Client: My target is a 4-fold beta flower domain-containing protein from Chloroflexota, possibly just one domain of it: MKDDHLCEPIPIYTTLGDWYAMLLFPYIYNTLGEWIAWVTSENQIFDVNGRYVGFLTDEPRILRRRTYDDPIPRQTPPPPPERINTPSLVPLPPMMRELPYGIIDVCDEEPDRLRTIDYSRLKEDID

My starting design is an 88-residue minibinder: SYARGMLAYINSEKFARKLEKYRAKIVEVRAPEEAYELYNEILRAYNELRRLGEFDEELADEMYELWKEVLKIIIEAERRLYAEAEAQ

In silico complex, binder last:
């Protein structure tokens, strides 16, 4: 969708203070502007295959509960978006508050959950 | 350094005035670009405050919370634009 108004992606930071991704609702892109995840209106985050990853906070960060007992059902992803342009530099993150017990930062501890579609196809081709 | 500690107290009024300014601006935000500008402005002020050797913790917490409020505004605006595009 082309829009005449300028919308700028919001940087997503990790708890350790690194720039990890960009948010442009409903899409989450890596720092190269490639689609890696998406977010619902209820702040749930899913990967490109519709598997639950965690939730979006107000900083923003991508977090999840440490417990593994109750998988969230898959959801149908939105249509895959085109790559976006990302800046070479973003504002420094705030000093992030410590995580509560039972919460982890997905980008710090489980970055492999956030992958492009092309990554999966490349591994399957094994050239 | 001890000089940074003294500067933190001298600068408290400066940052308190910035916070009041941002609170006034947030109620006037109409477009995503305005919200992005305010978001980045508060973030820079917050980081400036945090770089002081000693700083007013409550003021920093208020800036942090206001910064997060602006993010909610941006996301809601983008959500509405997305919903309008899907309806067409």
């Amino acid at each position: 969708m082309k829009d005449d108004h300028l919308c700028e992606p919001i940087p997503i930071y990790t708890t350790l203070g690194d720039w990890y991704a960009m948010l442009l609702f409903p899409y989450i892109y890596n720092t190269l502007g490639e689609w890696i995840a998406w977010v619902t209106s209820e702040n749930q985050i899913f990967d490109v295959n519709g598997r639950y990853v965690g939730f979006l906070t107000d900083e923003p960060r991508i977090l999840r509960r440490r417990t593994y007992d109750d998988p969230i059902p898959r959801q149908t992803p939105p249509p895959p978006p085109e790559r976006i342009n990302t800046p070479s530099l973003v504002p420094l993150p705030p000093m992030m508050r410590e995580l509560p017990y039972g919460i982890i930062d997905v980008c710090d501890e489980e970055p492999d959950r956030l992958r492009t579609i092309d990554y999966s196809r490349l591994k399957e081709d094994i050239d | 350094s001890y000089a940074r500690g003294m500067l933190a107290y001298i600068n408290s009024e400066k940052f308190a005035r910035k916070l009041e300014k941002y609170r006034a601006k947030i109620v006037e935000v109409r477009a995503p670009e305005e919200a992005y500008e305010l978001y980045n402005e508060i973030l820079r002020a917050y980081n400036e405050l945090r770089r002081l050797g000693e700083f007013d913790e409550e003021l920093a917490d208020e800036m942090y919370e206001l910064w997060k409020e602006v993010l909610k505004i941006i996301i809601e605006a983008e959500r509405r634009l997305y919903a309008e595009a899907e309806a067409q």

How does it sit?

Consultant: Its second and third helices lie across the target's strands and loops. Binder Leu43 rests on target Pro91 and Pro94, binder Leu71 and Ile75 cover target Ile10 and Leu23, and binder Asp61 and Glu65 pair with target Arg97. All structures and binding effects here are model predictions, and experiments might show otherwise.

Client: What does Y36L do in the first round?

Consultant: It is predicted to be neutral. Tyr36, on binder helix 2, lies against target Glu8 and Ile10, while the shorter leucine only grazes Glu8. This design apparently tolerates the loss. The starting sequence remains the parent, meaning the best so far.

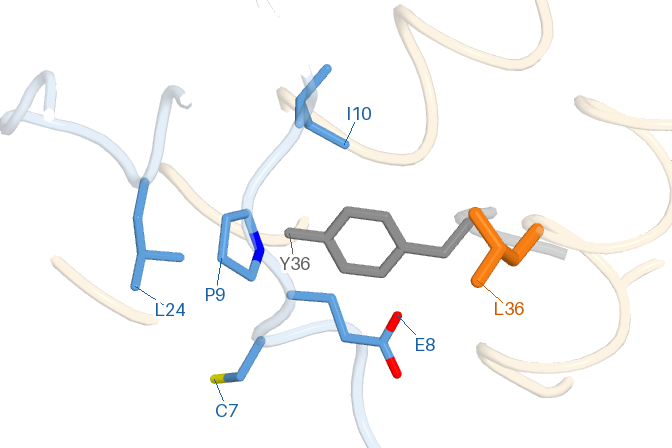
Y36L near target Glu8 and Ile10, with the old side chain gray, the new one orange and target residues blue. In every panel, a dashed line is a polar contact in that particular model; the text follows the consensus of the predictions, so the two can differ.

Client: And L43Y?

Consultant: That is expected to reduce affinity. Binder Leu43 fits against target Pro91 and Pro94, but with tyrosine there is no reliable pose. A bulkier ring with a polar tip may not fit that space.

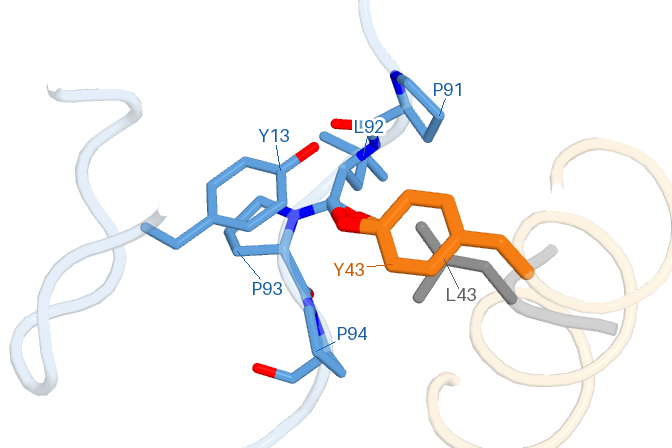
L43Y beside target Tyr13, Pro91 and Pro94.

Client: What about N47G?

Consultant: The variant is less likely to bind, by the model. Binder Asn47 hydrogen-bonds to the backbone of target Leu92 and Pro93. Glycine cannot supply those side-chain bonds and may loosen helix 2, which could explain why the placement becomes uncertain.

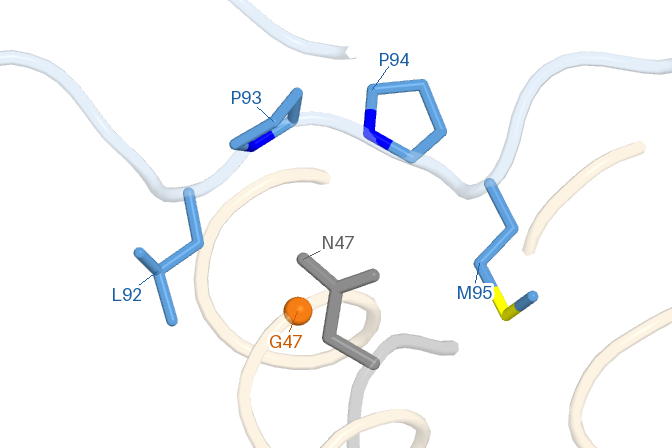
N47G beside target Leu92 and Pro93.

Client: Suppose Y36L is paired with K68E?

Consultant: The pair is predicted to be strongly deleterious, leaving no dependable pose. Y36L alone is neutral in this parent, so suspicion falls on K68E or the combination. Lys68, on binder helix 3, lies against target Asp58 and Glu59, which would probably repel a glutamate.

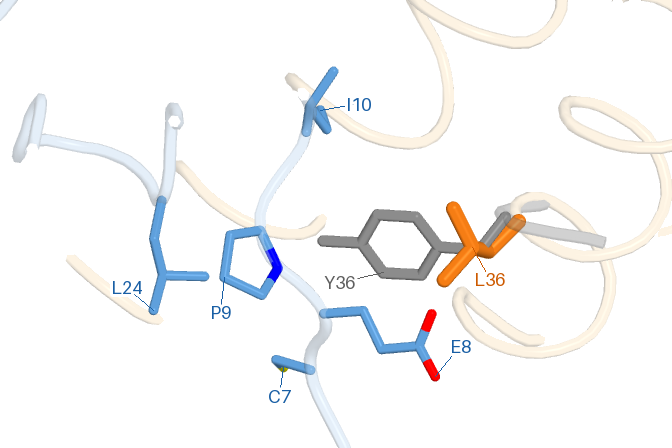
Y36L, overlaid on the parent's pose, near target Glu8 and Ile10.

Client: How does N40V fare?

Consultant: It is expected to enhance affinity greatly, and it becomes the parent. Binder Asn40 hardly reaches target Pro91, whereas valine packs against it. A small hydrocarbon side chain plausibly suits proline's nonpolar ring better than an amide does. Binder Lys68 also gains a salt bridge to target Asp58.

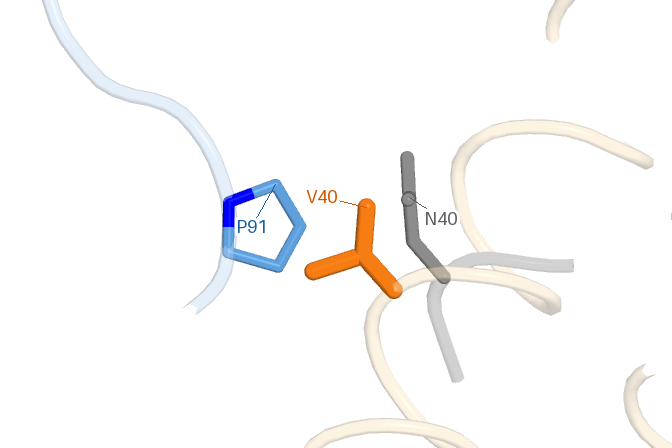
N40V beside target Pro91.

Client: And Y36L on this parent?

Consultant: Now it is predicted to be very harmful. Binder Tyr36 rests on target Glu8, and with leucine the model finds no convincing arrangement. That contact doesn't explain the contrast with the first round, but a mutation's effect evidently depends on its background.

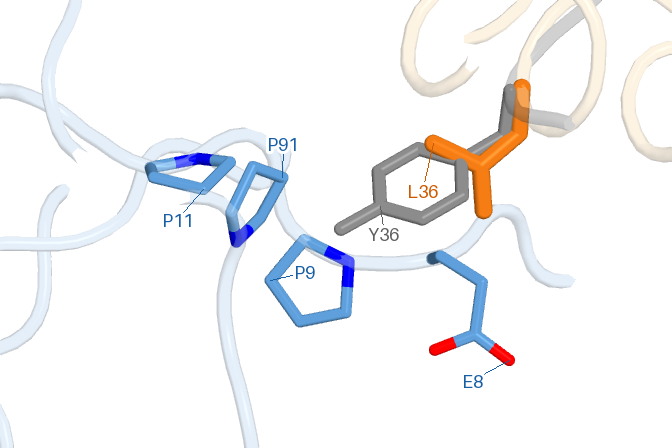
Y36L, overlaid on the parent's pose, near target Glu8 and Pro11.

Client: What happens with Y39V and K68Y?

Consultant: This variant is expected to be a much weaker binder. In the parent, binder Tyr39 touches target Pro11 and binder Lys68 pairs with target Asp58; the variant has no trustworthy pose. Lost reach, lost charge or both could be responsible.

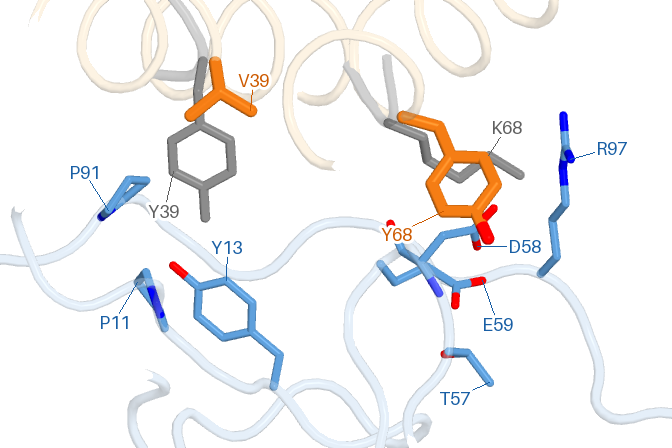
Y39V and K68Y, overlaid on the parent's pose, near target Pro11, Asp58 and Glu59.

Client: And E78L with Y82I?

Consultant: Together they are expected to reduce affinity sharply. Binder Glu78 hydrogen-bonds to the backbone of target Cys7, while leucine instead leans on target Phe25. Binder Ile82 keeps tyrosine's contacts with target Phe25 and Pro26, though with less surface to offer. Their effects cannot be separated.

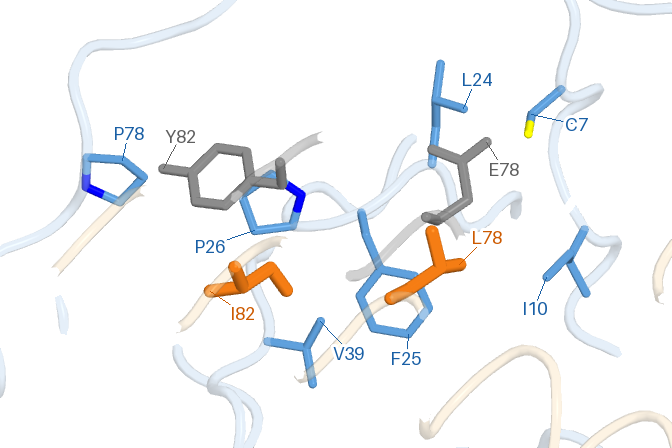
E78L and Y82I near target Cys7, Phe25 and Pro26.

Client: What does L71F do?

Consultant: It is predicted to be beneficial and joins N40V in the parent. Leu71, on binder helix 3, touches target Ile10 and Glu59, while phenylalanine spans Ile10, Leu23, Asp58 and Pro60. The broader ring seems to fill this largely hydrophobic hollow better. Binder Tyr39 also gains a hydrogen bond to target Glu59's backbone.

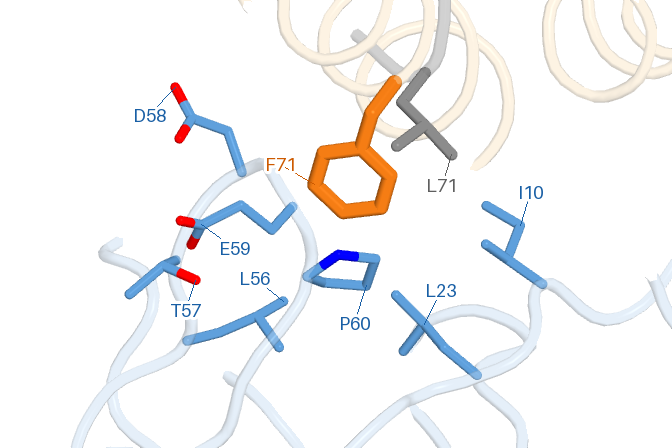
L71F among target Ile10, Leu23, Asp58 and Pro60.

Client: How about L7K with I75M?

Consultant: They are predicted to be harmless, without improving on the parent. Binder position 7, on helix 1, makes no lasting target contact with either side chain. At binder position 75, methionine covers target Leu23 and Phe25 as isoleucine does, one hydrophobic group replacing another.

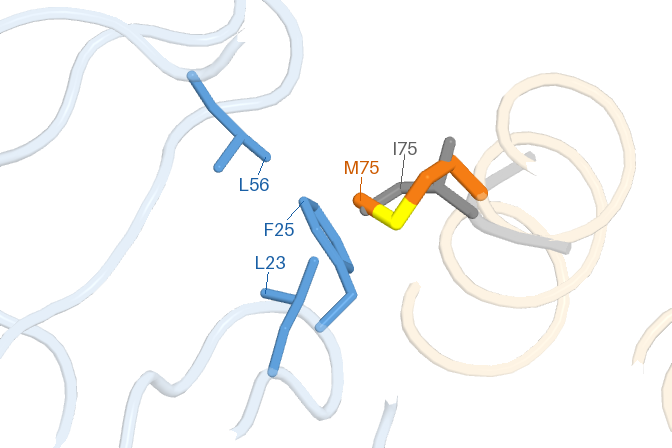
I75M beside target Leu23 and Phe25.

Client: And Y36W?

Consultant: Expected affinity is about unchanged, so tyrosine stays. Tryptophan keeps the contacts with target Glu8 and Ile10 and adds Pro11, but binder Tyr39 loses touch with target Ile10. There seems to be room for a larger aromatic, without a net gain.

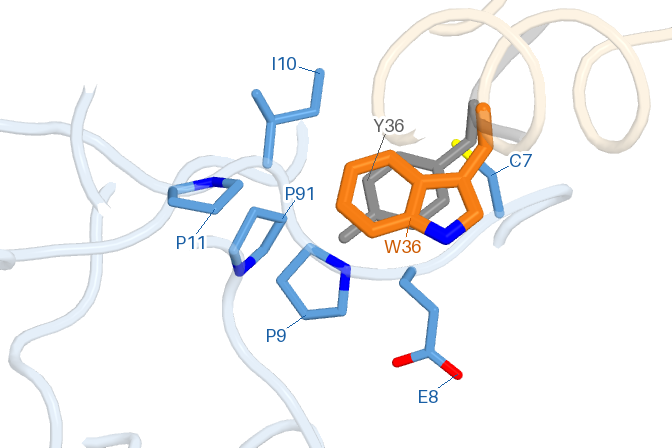
Y36W beside target Glu8, Ile10 and Pro11.

Client: What about N47Y with E78K?

Consultant: By the model, that variant is less likely to bind. Binder Tyr47 trades asparagine's bond to target Leu92's backbone for one to Pro93's, and packs along Leu92 through Pro94. Binder Lys78 bonds to the backbone of target Glu8 rather than Phe25. Binder Tyr39 loses its bond to target Glu59, so the new contacts may come at a cost elsewhere.

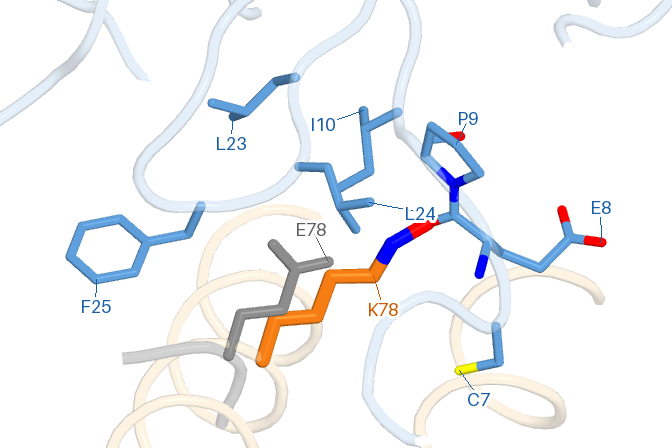
E78K near target Glu8 and Phe25.

Client: And N47M with R79I?

Consultant: The prediction is that they are highly deleterious, with no settled pose. Binder Asn47 bonds to target Leu92's backbone, and binder Arg79 bonds to target Asn43 while lying on Phe25 and Ser41. Neither nonpolar replacement can keep those bonds, and either might be the cause.

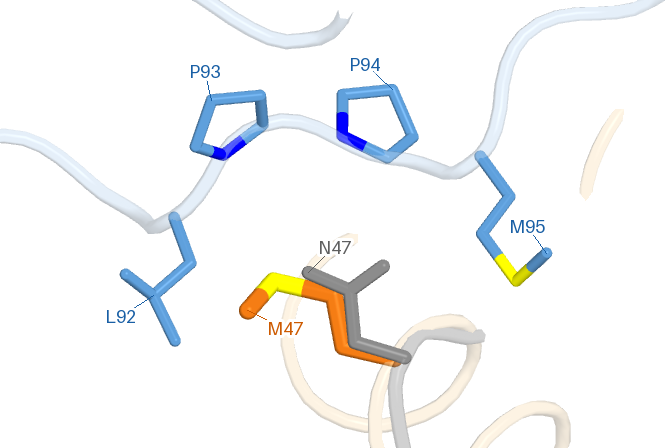
N47M, overlaid on the parent's pose, near target Leu92 and Pro93.

Client: What does R50M change?

Consultant: It is predicted to be neutral and is not kept. Arg50, on binder helix 2, rests against target Met95, which methionine merely brushes. That contact appears to contribute little.

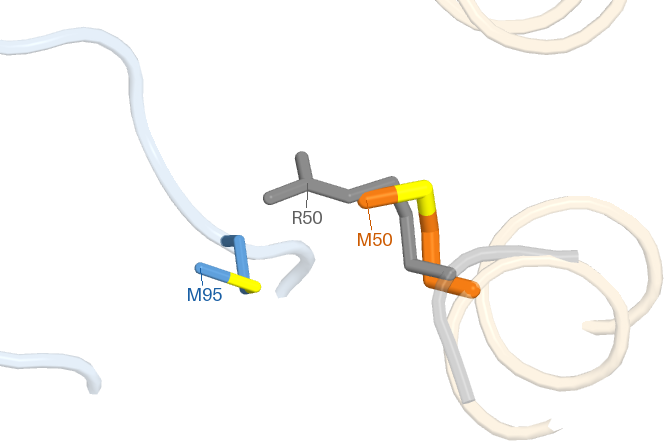
R50M beside target Met95.

Client: And E78S?

Consultant: Predicted affinity stays about the same, as does the parent. Binder Glu78 here packs against target Phe25 and bonds to its backbone, whereas serine touches target Cys7. Glutamate seems dispensable, so its loss alone may not explain the earlier pairs that replace it.

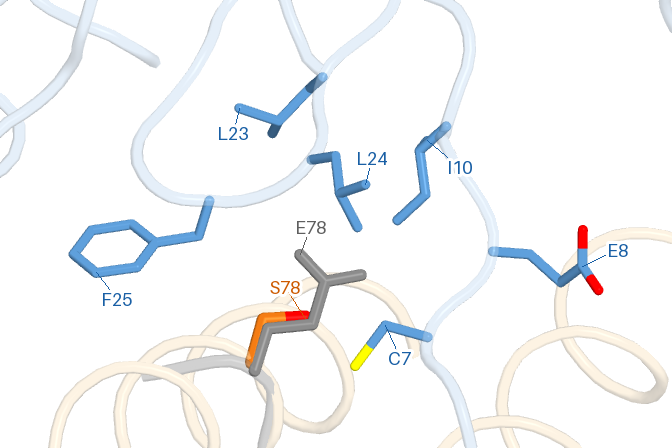
E78S near target Cys7 and Phe25.

Client: How does R50N compare with the parent?

Consultant: It is expected to be neither a stronger nor a weaker binder, so arginine stays. Asparagine retains the contact with target Met95. As with methionine, the result suggests that this binder position needs no positive charge.

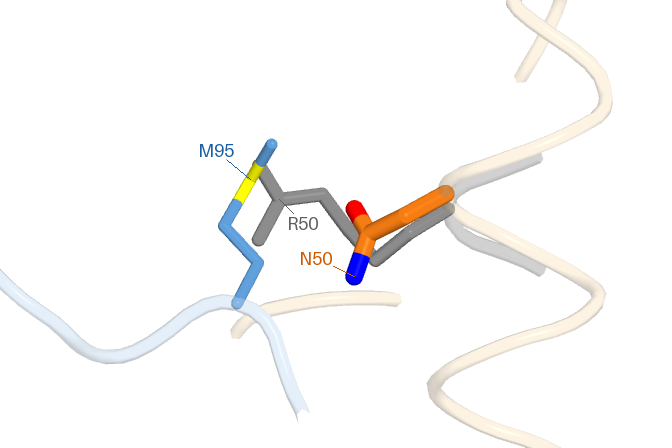
R50N beside target Met95.

Client: What about Y64D?

Consultant: A large reduction in affinity is expected. Tyr64, on binder helix 3, hydrogen-bonds to target Glu59 and packs against it and Arg97. Aspartate holds no stable contact, and binder Glu65 loses its salt bridge to target Arg97. Aspartate is probably too short, and its charge is ill suited to target Glu59.

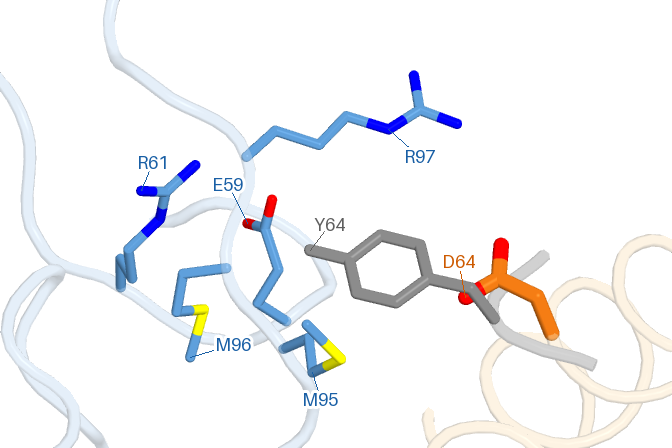
Y64D near target Glu59 and Arg97.

Client: And F71N with L81Y?

Consultant: That design is far less likely to bind, by the model, and cannot be placed with confidence. Binder Phe71 fills the hollow by target Ile10, Leu23 and Pro60, while binder Leu81 has no persistent contact. Putting a small polar residue in that hollow is the likelier cause, though neither mutation is tested alone.

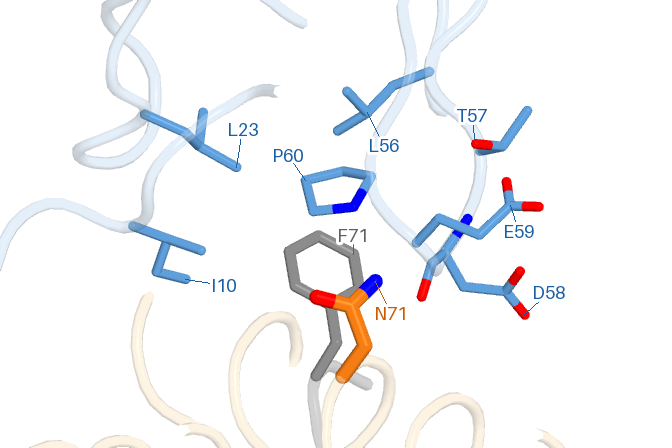
F71N, overlaid on the parent's pose, among target Ile10, Leu23 and Pro60.

Client: What do E33R and I75M do together?

Consultant: They are predicted to be helpful, and both are kept. Binder Glu33 just grazes target Leu6, while arginine brushes the stretch from Asp3 to Cys7. Binder Met75 covers target Leu23 and Phe25, as isoleucine does. I75M is neutral alongside L7K, which hints that arginine helps through attraction to target Asp3 and Asp4. However, no salt bridge appears, and E33R is never tested alone.

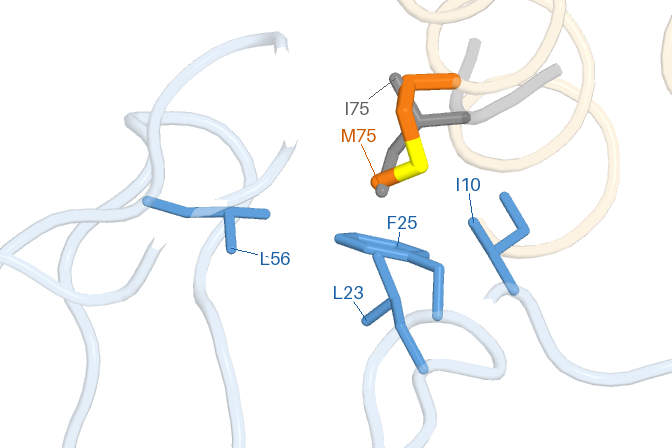
I75M beside target Leu23 and Phe25.

Client: Which design is best overall?

Consultant: That last one, carrying E33R, N40V, L71F and I75M. It is expected to be a much stronger binder than the starting design, and its interface is modelled with confidence. Its sequence is: SYARGMLAYINSEKFARKLEKYRAKIVEVRAPREAYELYVEILRAYNELRRLGEFDEELADEMYELWKEVFKIIMEAERRLYAEAEAQ

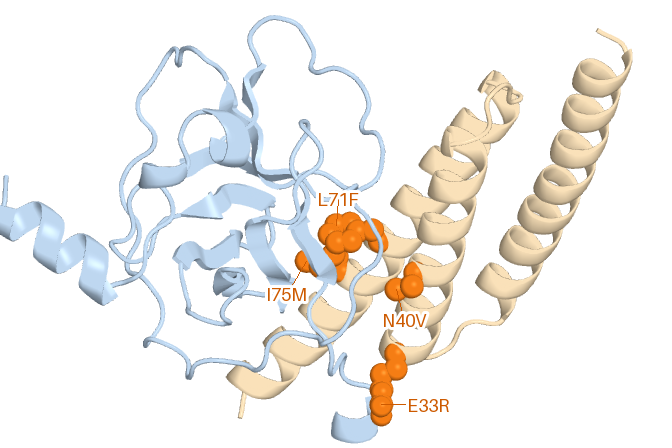
The final complex, with the target pale blue, the binder pale orange and side chains that differ from the start as orange spheres.

Client: So what does this target want from a binder?

Consultant: The predictions favor well-fitted hydrophobic side chains: valine at binder position 40 against target Pro91, leucine at 43 against target Pro91 and Pro94, and phenylalanine at 71 over target Ile10, Leu23 and Pro60. Binder position 75 accepts isoleucine or methionine, and 36 is safest as an aromatic.

Around these, they favor binder Tyr64 bonding to target Glu59 and binder Asn47 bonding to the backbone at target Leu92. With less certainty, because the evidence comes from paired mutations, they support keeping binder Tyr39, Lys68, Arg79 and Tyr82, and having arginine at 33 near the target's acidic N-terminus. Binder position 50 is permissive, and 78 tolerates serine.

They argue against tyrosine at binder position 43, glycine at 47, acidic residues at 64 or probably 68, and probably a small polar residue at 71. They also caution that a mutation harmless in one parent can be harmful in the next.